Mutating a minibinder against Uclacyanin-3

The target is the phytocyanin domain of Uclacyanin-3 from Arabidopsis thaliana.

Target sequence: ATFKVGDISGWTSNLDYTVWLTGKTFRVGDTLEFVYGLSHSVSVVDKAGYDNCDSSGATQNFADGDTKIDLTTVGTMHFLCPTFGHCKNGMKLAVPVLA

Starting binder sequence: SEEEKLFKLVAEAIIELVGNDFAKNPEVKEMFLKFFEDDPELIALMIEIATKIMNGELTPEEVAKWVKENGKVKLMRKFAKKLKEFLKKLRTLQ

In silico complex, binder last:
């Protein structure tokens, strides 16, 4: 299945993504879609990067406004917006992926 | 049109900056003012658009039409270009 991160609100600095995650189950083969405007981007980071809002070690970076990321591996994937201040104010997402 | 889509995206970015980033991160406001210090007319355009949207007089979807009707297309193009440069800078600060 494809999940639009944040549903109608999309990838924004004004949403609590722990609320968005509630009641959803993500499995290998699912896709996350991030839809956003000019102020944002998507960085795929490890747990340390997620916890510290540090995208310097990001394995992937996207700024195309409509980013689709396939969930291919069991484990937790971590995402953040690197725009100054956004991650520290809650624009980050930790997605547990099941088999 | 592609330009109408761009002006909508710029309007949405203005609201994000003025309505959110400047308040939550005063450093962003300082960086913005420094970056645009030689272009006070661009700052004025941003404030006018932000004010109209926040007051309910204009939606982001209507901005392209408003810009055209008020003779501000050239100024808005200059703003859009410079704003994209600024936002890229904000994304790359660590």
């Amino acid at each position: 299945a494809t999940f639009k991160v944040g549903d109608i609100s999309g990838w924004t600095s004004n949403l609590d993504y722990t609320v968005w995650l509630t009641g959803k189950t993500f499995r290998v083969g699912d896709t996350l879609e991030f839809v956003y405007g000019l102020s944002h981007s998507v960085s795929v980071v490890d747990k340390a990067g997620y916890d510290n809002c540090d995208s310097s070690g990001a394995t992937q970076n996207f700024a195309d406004g409509d980013t689709k990321i396939d969930l291919t591996t069991v484990g937790t994937m971590h995402f953040l917006c690197p725009t100054f201040g956004h991650c520290k104010n809650g624009m980050k997402l930790a997605v547990p992926v099941l088999a | 049109s592609e330009e109408e889509k761009l002006f909508k995206l710029v309007a949405e970015a203005i609201i994000e900056l003025v309505g959110n980033d400047f308040a939550k991160n005063p450093e962003v406001k300082e960086m913005f003012l420094k970056f645009f210090e030689d272009d006070p007319e661009l700052i004025a355009l941003m404030i006018e658009i932000a004010t109209k949207i926040m007051n309910g007089e204009l939606t982001p979807e209507e901005v392209a039409k408003w810009v055209k009707e008020n003779g501000k297309v050239k100024l808005m193009r200059k703003f859009a270009k410079k704003l994209k440069e600024f936002l890229k800078k904000l994304r790359t600060l660590q």

All structures and binding outcomes here are predictions from a computer model's assessment of the interface, not measurements.

1. The starting binder is the first reference, and its loop residue N25 only grazes target F84, G85 and N89. What does N25Y do? The variant ranks worse. The tyrosine packs against target F84 and G85 and hydrogen-bonds to the G85 backbone, but binder E27 and M31 lose contact with target F84, and binder N20 loses its bond to target S13. The larger ring may gain its contacts at the expense of existing ones.

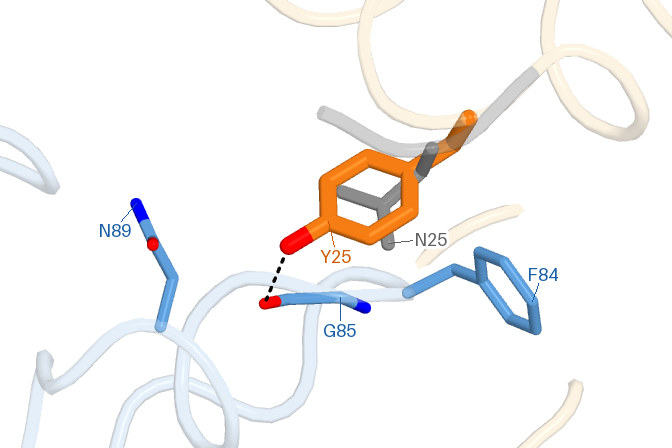
N25Y beside target F84, G85 and N89, with the old side chain in gray, the new one in orange and target residues in blue. These views use one predicted model apiece and draw its polar contacts as dashes; some don't hold up in repeat predictions, and the text doesn't count them.

2. What if N25Y comes with M31L and E37K? Binder M31, in helix 2, rests against target F84, while loop residue E37 has no stable target contact. This variant ranks level with the reference and is not kept. Y25 makes the same contacts as before and L31 does not engage the target, but binder E27 and N20 now keep their partners, which may explain why the tyrosine is tolerated here.

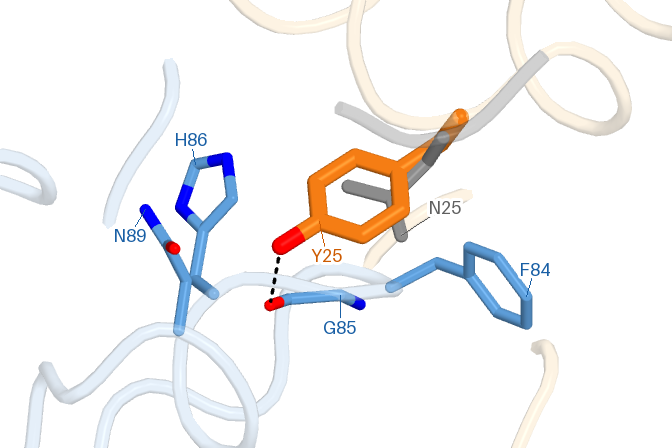
N25Y with target F84, G85, H86 and N89.

3. Binder L9, in helix 1, lies against target L38, whereas A80, in helix 5, has no lasting partner. How do L9Q and A80S fare together with N25Y and M31Y, both near target F84? The combination is inferior by the score. Q9 still meets target L38, but Y31 and E27 are off target F84, and binder N20 and R91 lose hydrogen bonds. The losses resemble those of variant 1, although no single mutation can be blamed.

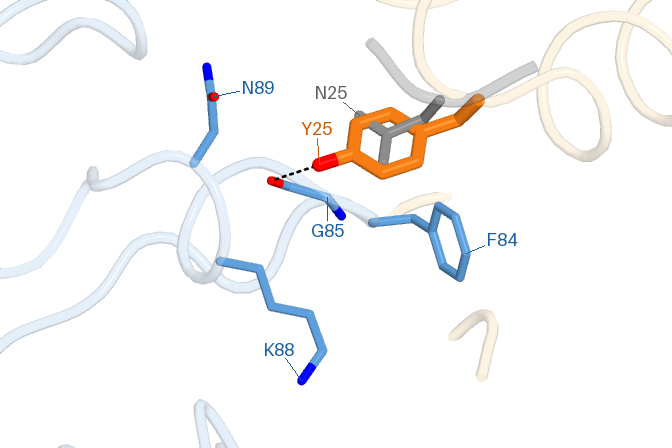
N25Y with target F84, G85, K88 and N89.

4. Binder E30, in helix 2, makes no steady contact with the target. Does reversing its charge with E30K matter? The mutation is predicted to be harmless but brings no gain, so the reference stays. K30 finds no partner either, suggesting that charge here matters little.

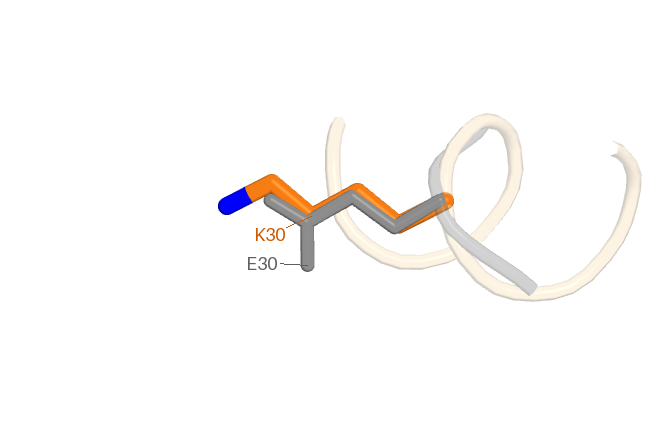
E30K, with no target residue near enough to draw.

5. Binder L9 and M31 touch target L38 and F84, respectively, and E62, in helix 4, is outside the interface. What follows from L9E, M31K and E62N? Together they are predicted to be harmful. E9 remains against target L38, while K31 gives up target F84. Charged groups are costly to strip of water, so placing them by these hydrophobic side chains is a plausible cause.

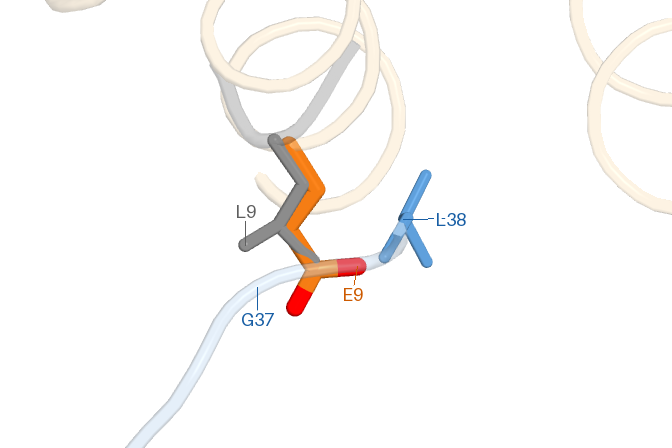
L9E beside target G37 and L38.

6. Binder M31 and helix 5 residue L93 both contact target F84, while G19 in helix 1 and A44 in helix 3 have no regular partner. How does a variant with G19V, M31L, A44K and L93Q rank? It roughly ties with the reference and is set aside. None of the new residues holds a target contact, but binder N20, K24 and Q94 form new hydrogen bonds. These may offset the lost packing, or that packing may be dispensable.

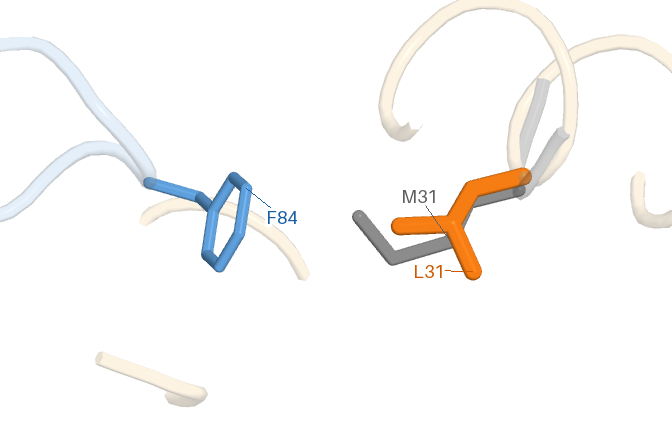
M31L near target F84.

7. In binder helix 5, L90 leans on target T83 and shares a backbone hydrogen bond with target F84. Its neighbor R91 bonds to the backbone of target L38 and lies along target S41 and T83. What happens with L90H and R91N, plus N25H at the interface's edge? The variant ranks far worse, and the model cannot place it reliably on the target. Disruption of the helix 5 contacts is a reasonable guess, but there is no dependable structure to check it against.

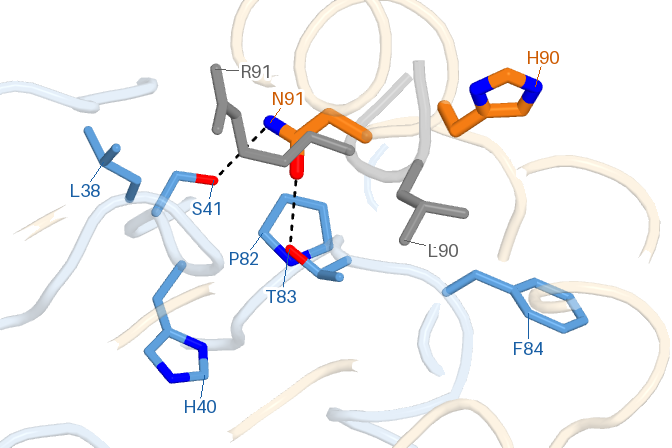
R91N and L90H with target L38, H40, S41, P82, T83 and F84.

8. Binder N20, in helix 1, bonds to target S13, and V28, in helix 2, touches target F84. What comes of N20Y and V28W, combined with N25S in the loop and R91T at the link to the target L38 backbone? The ranking is essentially unchanged, and the reference stands. Y20 packs against target S13 and N14, W28 adds a bond to the target F84 backbone, and S25 only brushes that residue. T91 contacts target P82 and T83 without the arginine's hydrogen bond, so gains and losses may cancel.

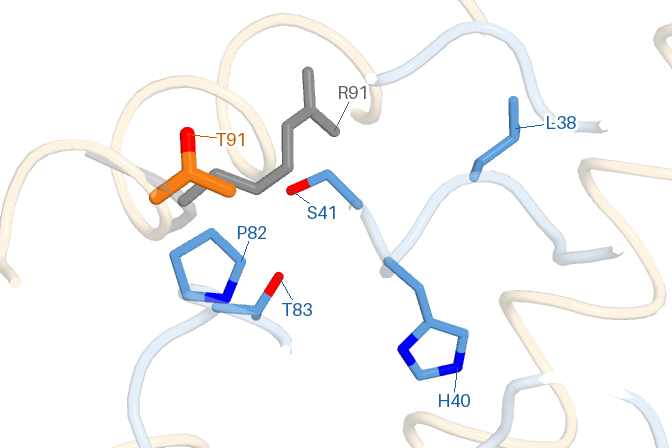
R91T with target L38, H40, S41, P82 and T83.

9. What if L9Q and M31Y, at the contacts with target L38 and F84, come with A23E and K29L, at noncontacting positions in binder helices 1 and 2? The set is predicted to be neutral and is not carried forward. Q9 keeps target L38 and Y31 leaves target F84, while binder N25 packs against F84 and bonds to target N89. The contrast with variant 3 casts suspicion on N25Y, though other mutations differ too.

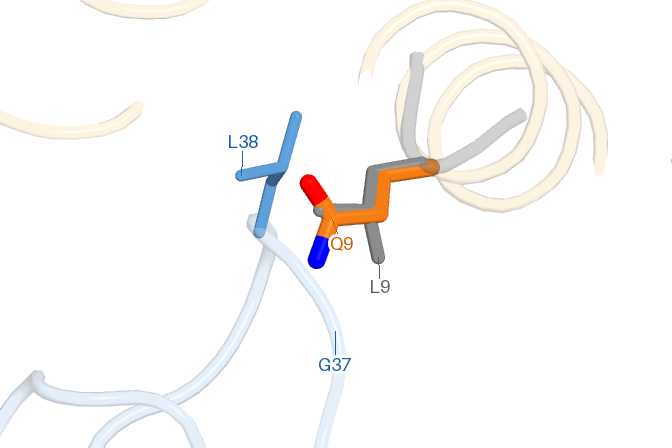
L9Q beside target G37 and L38.

10. In binder helix 1, E16 bonds to target S13 and contacts target S39 and H40, while K24 skims target S13, N14 and N89. How do E16I and K24Q fare with L90H, at the contact with target T83 and F84? The variant is far inferior by the score, and no trustworthy bound arrangement emerges. Isoleucine cannot form glutamate's side-chain hydrogen bonds, and L90H also appears in variant 7, so either could be responsible.

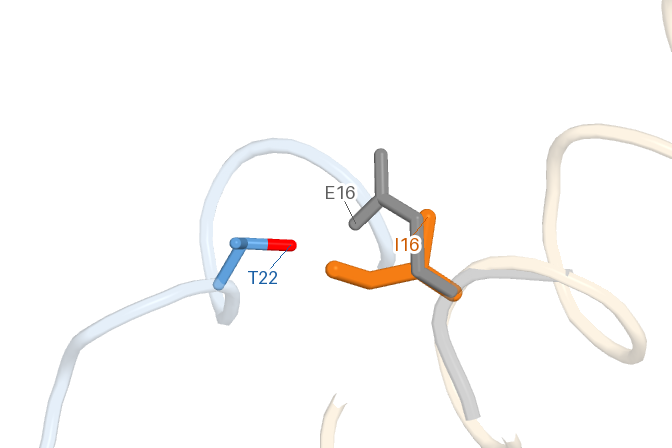
E16I and target T22, with the old binder overlaid on the new pose.

11. Binder D38, in a loop, and K74, in helix 5, lack stable target contacts, whereas R91 reaches target L38, S41 and T83. What is the effect of D38G, K74E and R91K? The variant ranks better and becomes the reference. K91 hydrogen-bonds to the backbones of both target L38 and H40 and packs against target H40 and T83. Lysine's compact charged tip may fit these backbone carbonyls better than arginine's broad one, although the other two mutations could contribute.

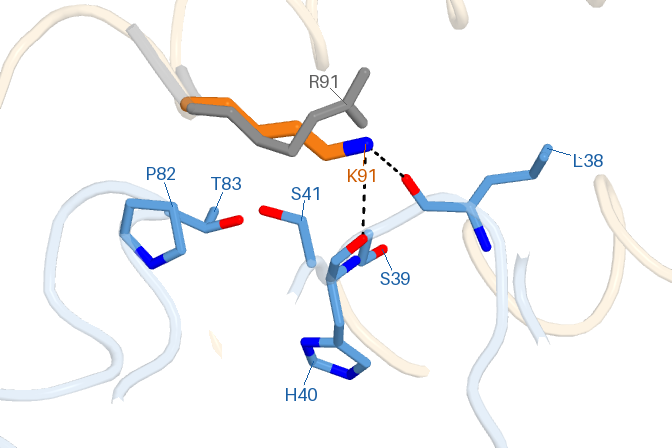
R91K with target L38, S39, H40, S41, P82 and T83.

12. In this reference, binder L9 touches target L38, E16 bonds to target H40, and N25 bonds to target N89. What results from placing rings at all three with L9W, E16H and N25Y? The set is predicted to be very harmful, and the binder's placement becomes uncertain. Crowding is one possibility. Another is the loss of the glutamate, which variant 10 also removes.

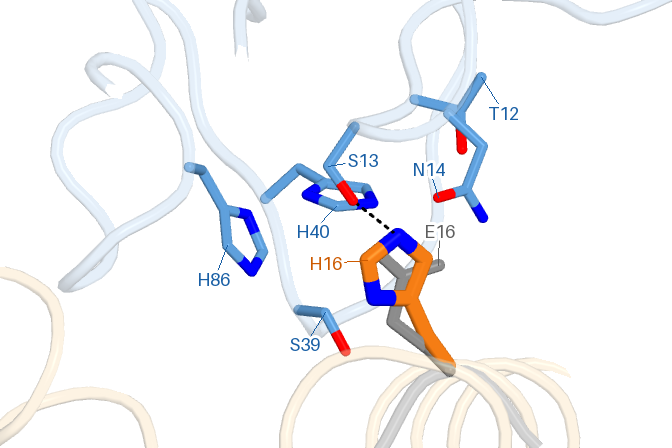
E16H with target T12, S13, N14, S39, H40 and H86.

13. Binder K29, in helix 2, has no persistent target contact. What does K29L do alone? The variant is slightly superior by the score and becomes the reference. L29 does not engage the target either, while binder K24 and N25 lose hydrogen bonds and L90 loses its packing against target F84. The contacts do not explain this small gain.

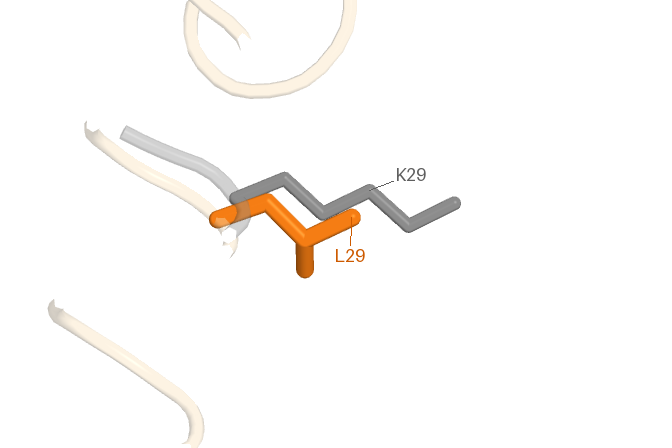
K29L, with no target residue close enough to show.

14. Binder V10, in helix 1, only just reaches target L38, while L6 in that helix and K89 and T92 in helix 5 have no steady partners. How do L6E, V10I, K89F and T92S perform? They are predicted to be helpful, and all four enter the reference. Of these, only I10 contacts the target, packing against L38, and binder L90 regains its packing with target F84. Isoleucine's extra carbon probably improves the hydrophobic fit, but its effect is not isolated.

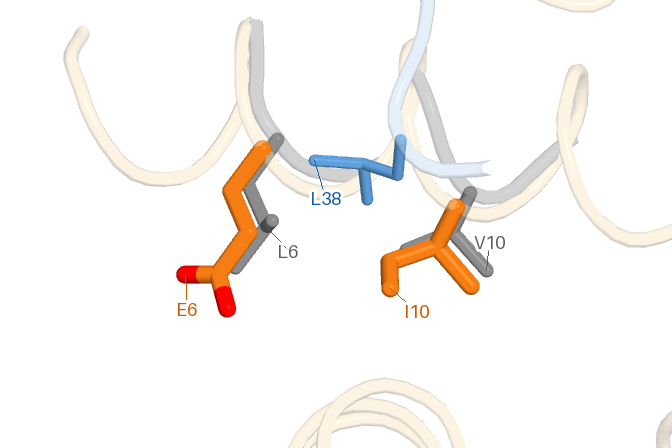
V10I and L6E near target L38.

15. Binder D21, in helix 1, both hydrogen-bonds to and rests against target H86. How does D21H compare? It ranks worse. H21 retains both interactions and adds a bond to the target F84 backbone, so lost contacts are not the explanation. A small, negatively charged carboxylate may simply suit the target histidine better than a second imidazole does.

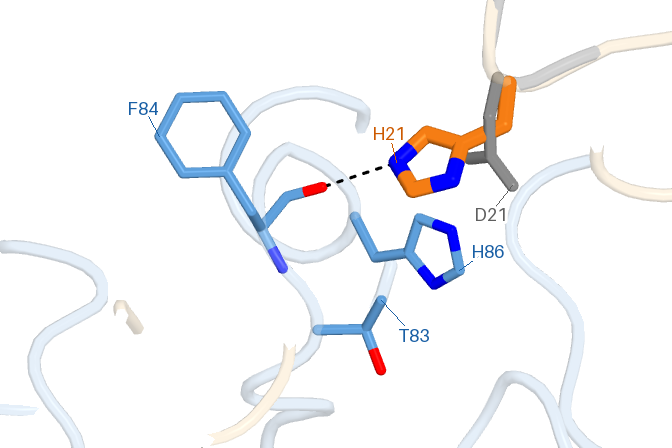
D21H with target T83, F84 and H86.

16. Binder N20 still hydrogen-bonds to target S13. Does N20K change the ranking? It makes no appreciable difference, and the reference is retained. K20 bonds to target T12 and N14 instead, while binder E16 loses its bond to target S13. As in variant 8, this polar loop seems to accept different partners at binder position 20.

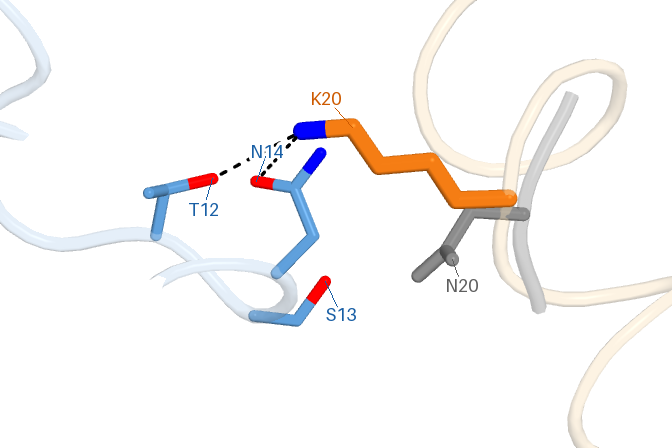
N20K with target T12, S13 and N14.

17. Binder L90 sits against target T83 and F84, with a backbone hydrogen bond to the latter. What does L90M do? The variant is slightly inferior by the score and is dropped. M90 preserves all of these contacts, while the hydrogen bonds of binder E16 shift. The more flexible methionine may fill this spot a little less well than branched leucine.

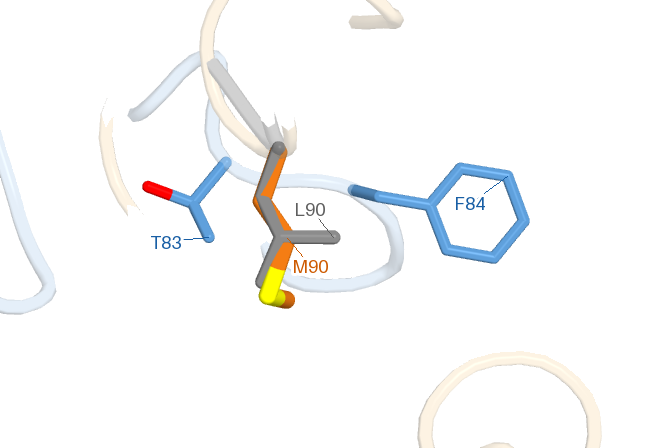
L90M with target T83 and F84.

The best design overall is variant 14, which ranks far better than the start and has a confidently predicted interface. It carries L6E, V10I, K29L, D38G, K74E, K89F, R91K and T92S.

Final binder sequence: SEEEKEFKLIAEAIIELVGNDFAKNPEVLEMFLKFFEGDPELIALMIEIATKIMNGELTPEEVAKWVKENGKVELMRKFAKKLKEFLKFLKSLQ

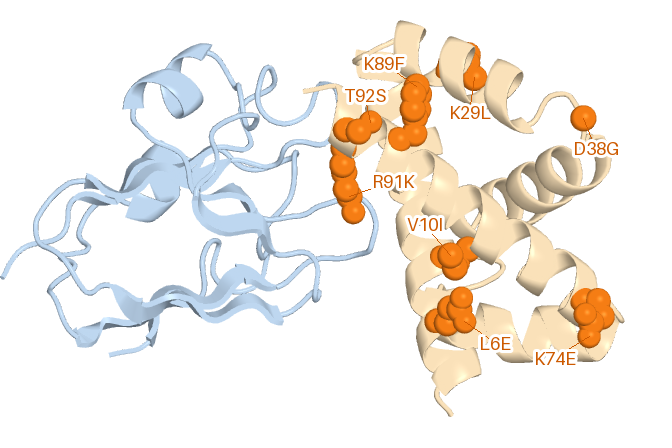
The final complex, with the target in pale blue, the binder in pale orange and side chains that differ from the start as orange spheres.

The predictions favor a binder that covers two hydrophobic residues in the target's loops, L38 and F84. Binder L9, I10 and L87 gather around target L38, while binder E27, V28, M31, L90 and L93 surround target F84. Leucine is modestly preferred to methionine at binder position 90, whereas positions 31 and 93 tolerate some replacement.

Around this packing, the predictions favor particular polar partners on the binder: aspartate at 21 for target H86, glutamate at 16 for target S13 and S39, and lysine at 91 for the backbones of target L38 and H40. Binder position 20 is more permissive. The evidence for I10, E16 and K91 comes only from combined mutations, so it is less direct than that for D21.

The predictions argue against histidine at binder position 21 and tyrosine at 25 and, more tentatively, against histidine at 90, replacing E16, or introducing charges at 9 and 31 together. An added contact is not enough to make a design better, since both N25Y and D21H gain contacts yet rank worse on their own.